Biochemist: The site is mostly helical, with a few greasy side chains scattered among amides and charges. How does a nanobody cover the greasy ones without leaving polar groups buried and unpaired? The target is an AraC family transcriptional regulator from Nostoc sp., possibly just one domain of it.

Target sequence: MGRSLYFRPNEIQRLHHAKAILNQTLHNPPSLLNLAKEIGLNDFKLKRGFREVFGTTVFGYVQSLRLEQAQRLLRDTNFTVAEISSQVGYESIGHFRYLFKRQFGITPREYRQQKYL

Starting nanobody: QVQLVESGGGLVQAGDSLRLSCAASGRTVSFLGMGWFRQAPGKERERVASILWRVGSTDYADSVKGRFTISRDNAKRTLYLQMNTLKPEDTAVYYCAALLNDGTRYWGQGTQVTVSS

Structural biologist: The structures and the changes in binding all come from computation, and no measurement confirms them. Numbering runs sequentially along each chain rather than following an antibody scheme. Each design edits the baseline, the best design so far. The starting nanobody has no reliably modelled position on the target.

Biochemist: Take serine in place of the binder's Thr104, in CDR3. Is the predicted effect on affinity enhancing, neutral or detrimental?

Structural biologist: Enhancing, and this becomes the baseline. The edit removes a methyl group and keeps the hydroxyl. Ser104 makes no lasting contact with the target, so contacts don't explain the gain. It may act indirectly, through the shape of the loop.

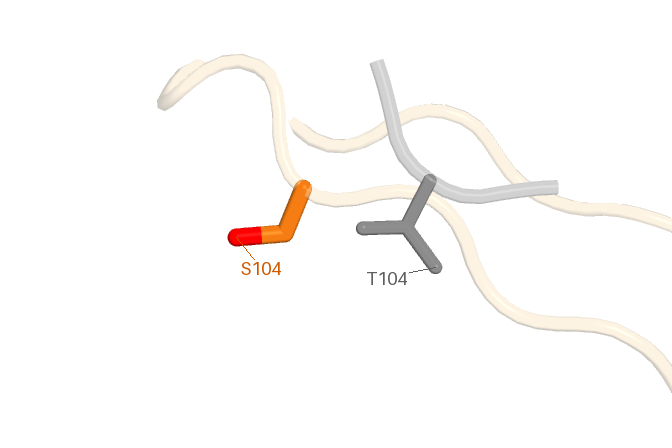
Serine in place of Thr104, with no target residue near enough to draw; close-ups show the old side chain gray, the new one orange and target residues blue. Here and below, any dashes link polar atoms that lie close in one sampled model; the text follows the consensus of the predictions, so the two can differ.

Biochemist: Suppose I claim that aspartate in place of Asn101, also in CDR3, binds about as well as the baseline. True or false?

Structural biologist: False; predicted binding is far worse. Asn101 hydrogen-bonds to the backbone of the target's Asn23 and rests against its Leu26. With aspartate, the model finds no dependable binding arrangement. The shapes are similar, but a carboxylate cannot donate a hydrogen bond and is costly to bury, which probably matters here.

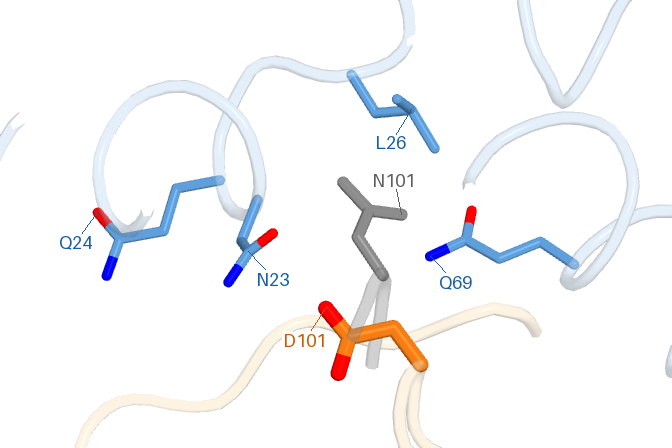
Aspartate in place of Asn101, with target Asn23, Gln24, Leu26 and Gln69.

Biochemist: Is the binder improved by threonine in place of Asn101?

Structural biologist: It appears not; modelled binding worsens, and the placement is again uncertain. Threonine can donate a hydrogen bond, but it is shorter and branches near the main chain, so it may not reach the target's backbone as asparagine does.

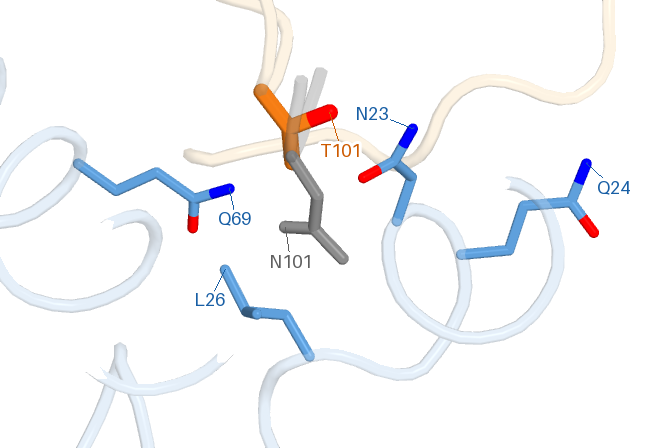
Threonine in place of Asn101, with target Asn23, Gln24, Leu26 and Gln69.

Biochemist: How would you classify alanine in place of Ser50, in CDR2?

Structural biologist: Strongly enhancing, by prediction, so Ala50 joins Ser104 in the baseline. Both serine and alanine sit against the target's Phe79. A methyl group plausibly suits that ring better than a hydroxyl, which must shed water to approach it. The gain comes even though the binder's Leu32 stops packing against the target's Gln87.

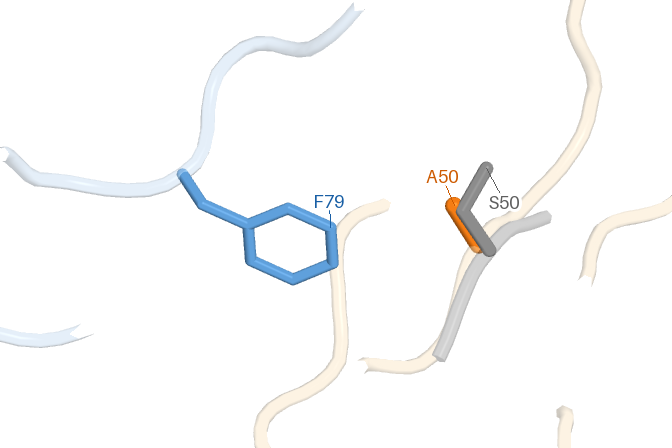
Alanine in place of Ser50, with target Phe79.

Biochemist: True or false: serine in place of Asp102, in CDR3, leaves binding about the same.

Structural biologist: False; it is expected to bind worse. Asp102 only grazes the target's Asn23, Leu65 and Gln69, and serine just brushes Arg72. The larger changes lie elsewhere. The binder's Asn101 gives up its bond to the Asn23 backbone and instead bonds to and packs against Gln69. Binder Ser30 leaves target Gln24, and binder Ser57 loses its hydrogen bond to target Glu83. I infer that Asp102 helps position its neighbours.

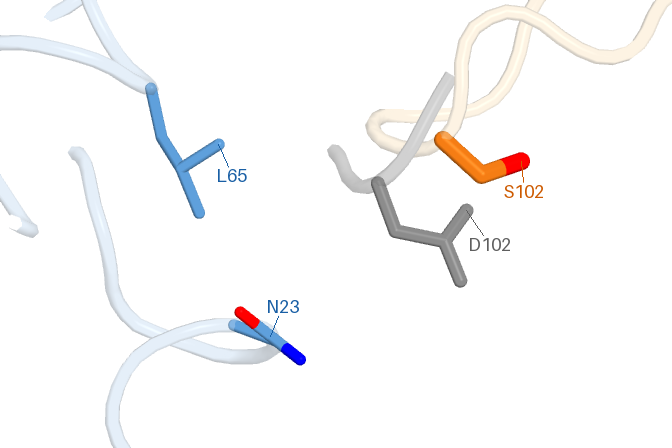
Serine in place of Asp102, with target Asn23 and Leu65.

Biochemist: Does methionine in place of Leu52, in CDR2, improve things?

Structural biologist: Apparently not; computed binding is far worse. Leu52 nestles among the target's Leu73, Phe79, Glu83 and Gln87, whereas the methionine design has no trustworthy placement. Both residues are hydrophobic, so the likely difference is shape: an unbranched, flexible chain may fill this space less well.

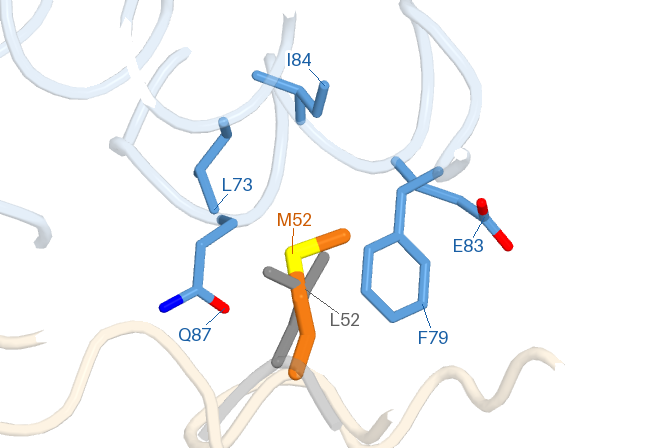
Methionine in place of Leu52, with target Leu73, Phe79, Glu83, Ile84 and Gln87.

Biochemist: Serine in place of Asp59, in CDR2: enhancing, neutral or detrimental?

Structural biologist: Detrimental, in the prediction. Asp59 lies against the target's Asn78 and Phe79. Serine keeps the Phe79 contact and even hydrogen-bonds to Asn78. But binder Ser30 again comes away from Gln24, and binder Ser57 loses its bond to Glu83. The local gain seems not to pay for those losses.

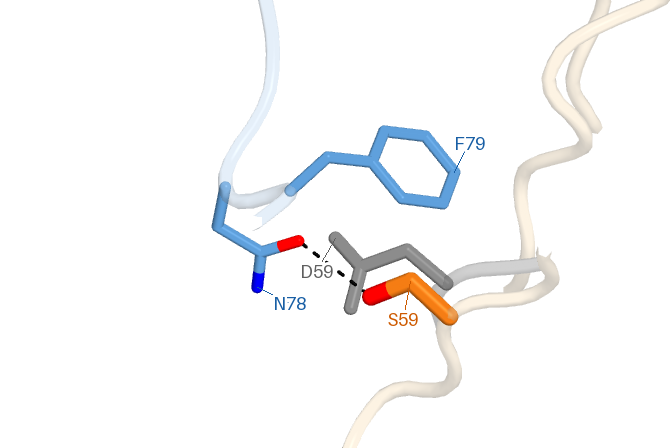
Serine in place of Asp59, with target Asn78 and Phe79.

Biochemist: Would proline in place of Val55, in CDR2, bind about as well as the baseline?

Structural biologist: No, it is predicted to bind far worse. Val55 packs against the target's Ser86 and Gln87, and its backbone hydrogen-bonds to Gln87. With proline, no convincing complex emerges. Proline has no backbone NH and restricts the loop's geometry, and either could disrupt that bond.

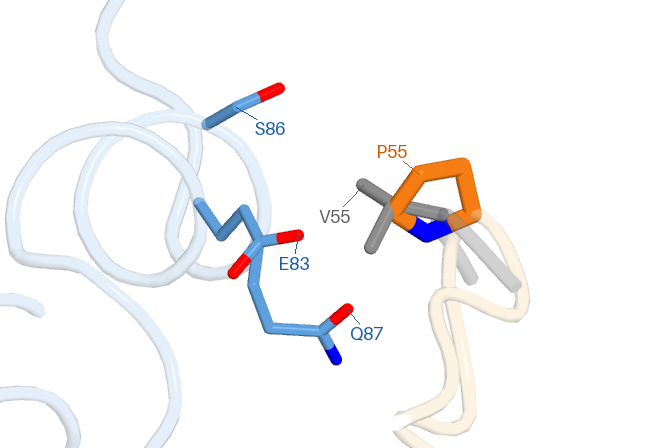
Proline in place of Val55, with target Glu83, Ser86 and Gln87.

Biochemist: Is asparagine in place of Leu52 an improvement?

Structural biologist: It appears not; modelled binding is far worse, and the placement is unresolved. Asparagine branches much as leucine does, but would put a polar amide beside the target's Leu73 and Phe79. Together with methionine, this suggests the position needs both leucine's shape and its hydrophobicity.

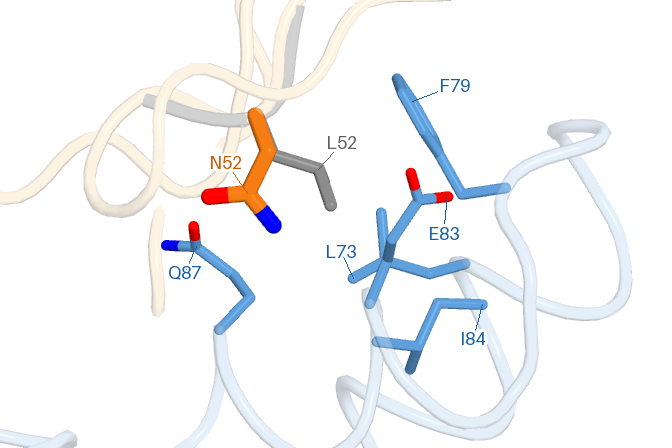
Asparagine in place of Leu52, laid onto the earlier design's pose, with target Leu73, Phe79, Glu83, Ile84 and Gln87.

Biochemist: Classify lysine in place of Leu32, in CDR1.

Structural biologist: Strongly detrimental to predicted affinity. Leu32 touches the target's Gln69 and Leu73, while its backbone hydrogen-bonds to Gln87. The lysine design settles into no clear position. Presumably it trades good nonpolar packing for a charge that is hard to bury there.

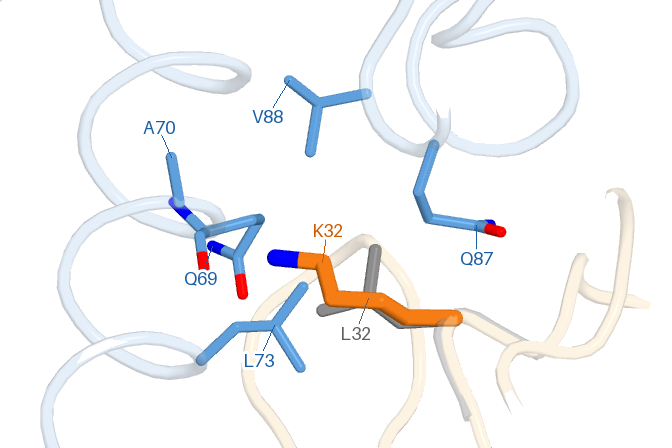
Lysine in place of Leu32, laid onto the earlier design's pose, with target Gln69, Ala70, Leu73, Gln87 and Val88.

Biochemist: I claim that methionine in place of Asn101 matches the baseline. True?

Structural biologist: False; computed binding is worse. The bond to the target's Asn23 backbone and the Leu26 contact give way to a hydrogen bond from the binder's backbone to Gln69. Binder Leu99 also loses touch with target Arg72. Methionine's side chain has no donor, which again points to asparagine's amide.

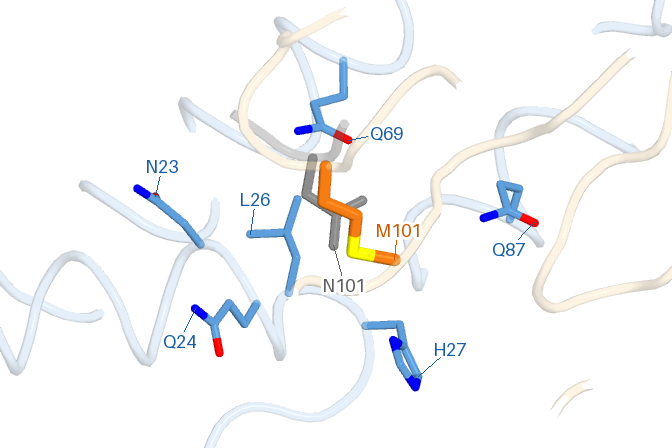
Methionine in place of Asn101, with target Asn23, Gln24, Leu26, His27, Gln69 and Gln87.

Biochemist: Does leucine in place of Asn101 help?

Structural biologist: Seemingly not; it is expected to bind worse. Leucine leans on the target's Gln69 instead of Asn23 and Leu26, and binder Ser30 loses both its packing and its hydrogen bond at target Gln24. Resembling asparagine in outline appears insufficient without the amide.

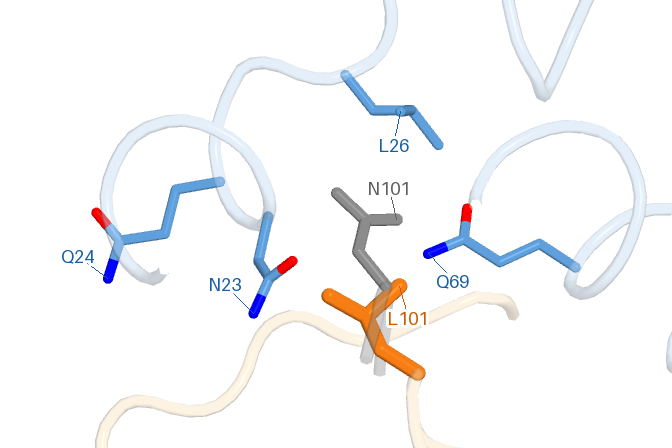
Leucine in place of Asn101, with target Asn23, Gln24, Leu26 and Gln69.

Biochemist: Which way does valine in place of Gly33, in CDR1, move affinity?

Structural biologist: Upward, in the prediction, and Val33 enters the baseline. Glycine makes no consistent contact, while valine reaches the target's Leu73, and binder Leu32 regains its packing against Gln87. Covering more nonpolar surface likely explains the gain, which comes despite binder Arg105 now sitting near the like-charged target Arg75.

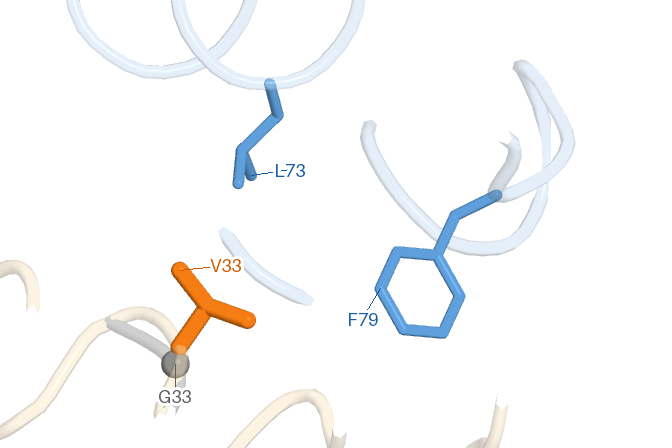
Valine in place of Gly33, with target Leu73 and Phe79.

Biochemist: With Val33 present, methionine in place of Leu52 binds about as well as the baseline. True or false?

Structural biologist: False; predicted binding is far worse, though this time the complex is interpretable. Methionine keeps the target's Phe79, Glu83 and Gln87 but misses Leu73. Binder Arg54 loses its backbone bond to Gln87 and binder Val55 leaves Ser86, while binder Asn101 gains a backbone bond to Gln69. Leucine's branch seems to help seat the whole CDR2 loop.

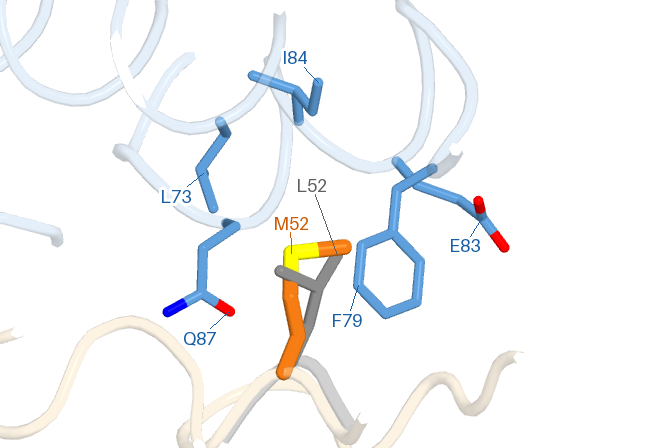
Methionine in place of Leu52, with target Leu73, Phe79, Glu83, Ile84 and Gln87.

Biochemist: Is the binder improved by phenylalanine in place of Thr58, in CDR2?

Structural biologist: It appears not; modelled binding worsens. Either residue only skims the target's Phe79, so the ring adds no real packing. The contacts don't account for the decline.

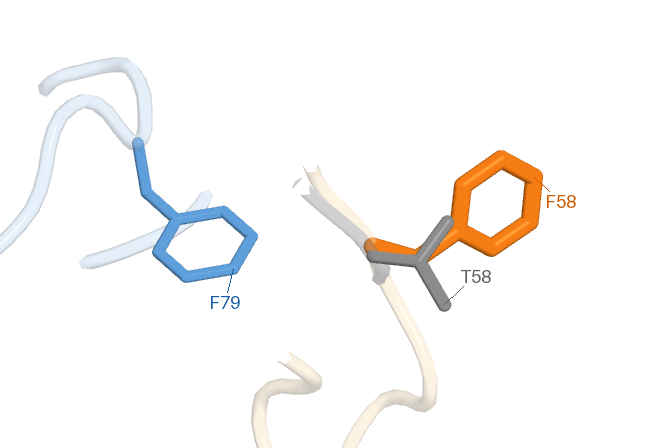
Phenylalanine in place of Thr58, with target Phe79.

Biochemist: And phenylalanine in place of Asn101: enhancing, neutral or detrimental?

Structural biologist: Detrimental, as computed. The ring touches the target's Leu26 and Gln69, and the residue's backbone bonds to Gln69. But the bond to the Asn23 backbone is gone, and binder Ser30 stops packing against Gln24. Like every other replacement tried here, it probably cannot reproduce the way asparagine donates that bond.

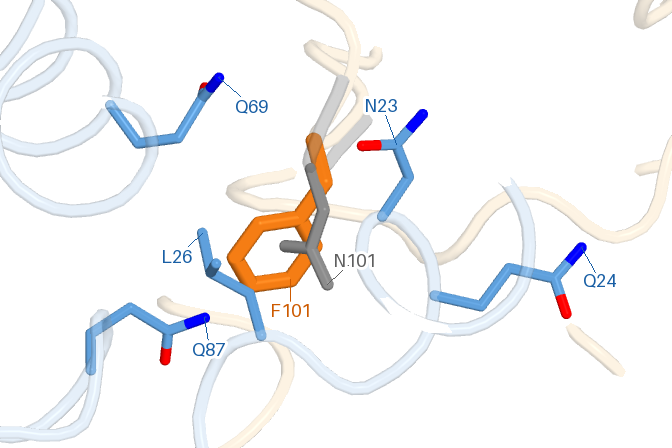
Phenylalanine in place of Asn101, with target Asn23, Gln24, Leu26, Gln69 and Gln87.

Biochemist: Which design comes out best overall?

Structural biologist: The one carrying Val33, Ala50 and Ser104. It is predicted to bind far better than the start, with a confidently modelled interface.

Final nanobody: QVQLVESGGGLVQAGDSLRLSCAASGRTVSFLVMGWFRQAPGKERERVAAILWRVGSTDYADSVKGRFTISRDNAKRTLYLQMNTLKPEDTAVYYCAALLNDGSRYWGQGTQVTVSS

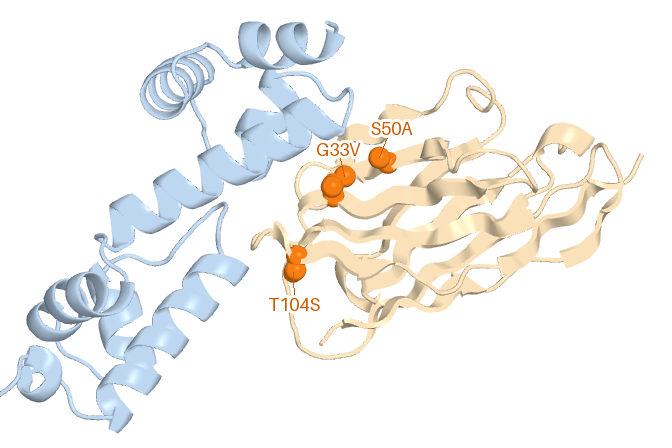
The whole final complex, with the target pale blue, the binder pale orange and side chains that differ from the start as orange spheres.

Biochemist: So what does this target want from a binder?

Structural biologist: The predictions favor compact nonpolar side chains over the target's Leu73 and Phe79: leucine at binder positions 32 and 52, valine at 33 and alanine at 50. Around these, they favor well-placed hydrogen bonds. The backbones of binder Leu32, Arg54 and Val55 engage the target's Gln87, and binder Asn101 bonds to the Asn23 backbone. Binder Asp59 and Asp102 both do better than serine, and serine beats threonine at 104, apparently for indirect reasons.

Other modelled contacts go untested by edits. On the binder, Thr28 and Ser30 bond to the target's Gln24, the Arg54 side chain to Ser86, and Ser57 to Glu83, while Arg105 forms a salt bridge with Asp76.

The predictions argue against lysine at binder position 32, methionine or asparagine at 52, proline at 55, phenylalanine at 58, and all the replacements tried at 101. A new hydrogen bond to the target's Gln69 or Asn78 is no sign of progress in itself, since here it comes with lost contacts elsewhere and weaker predicted binding.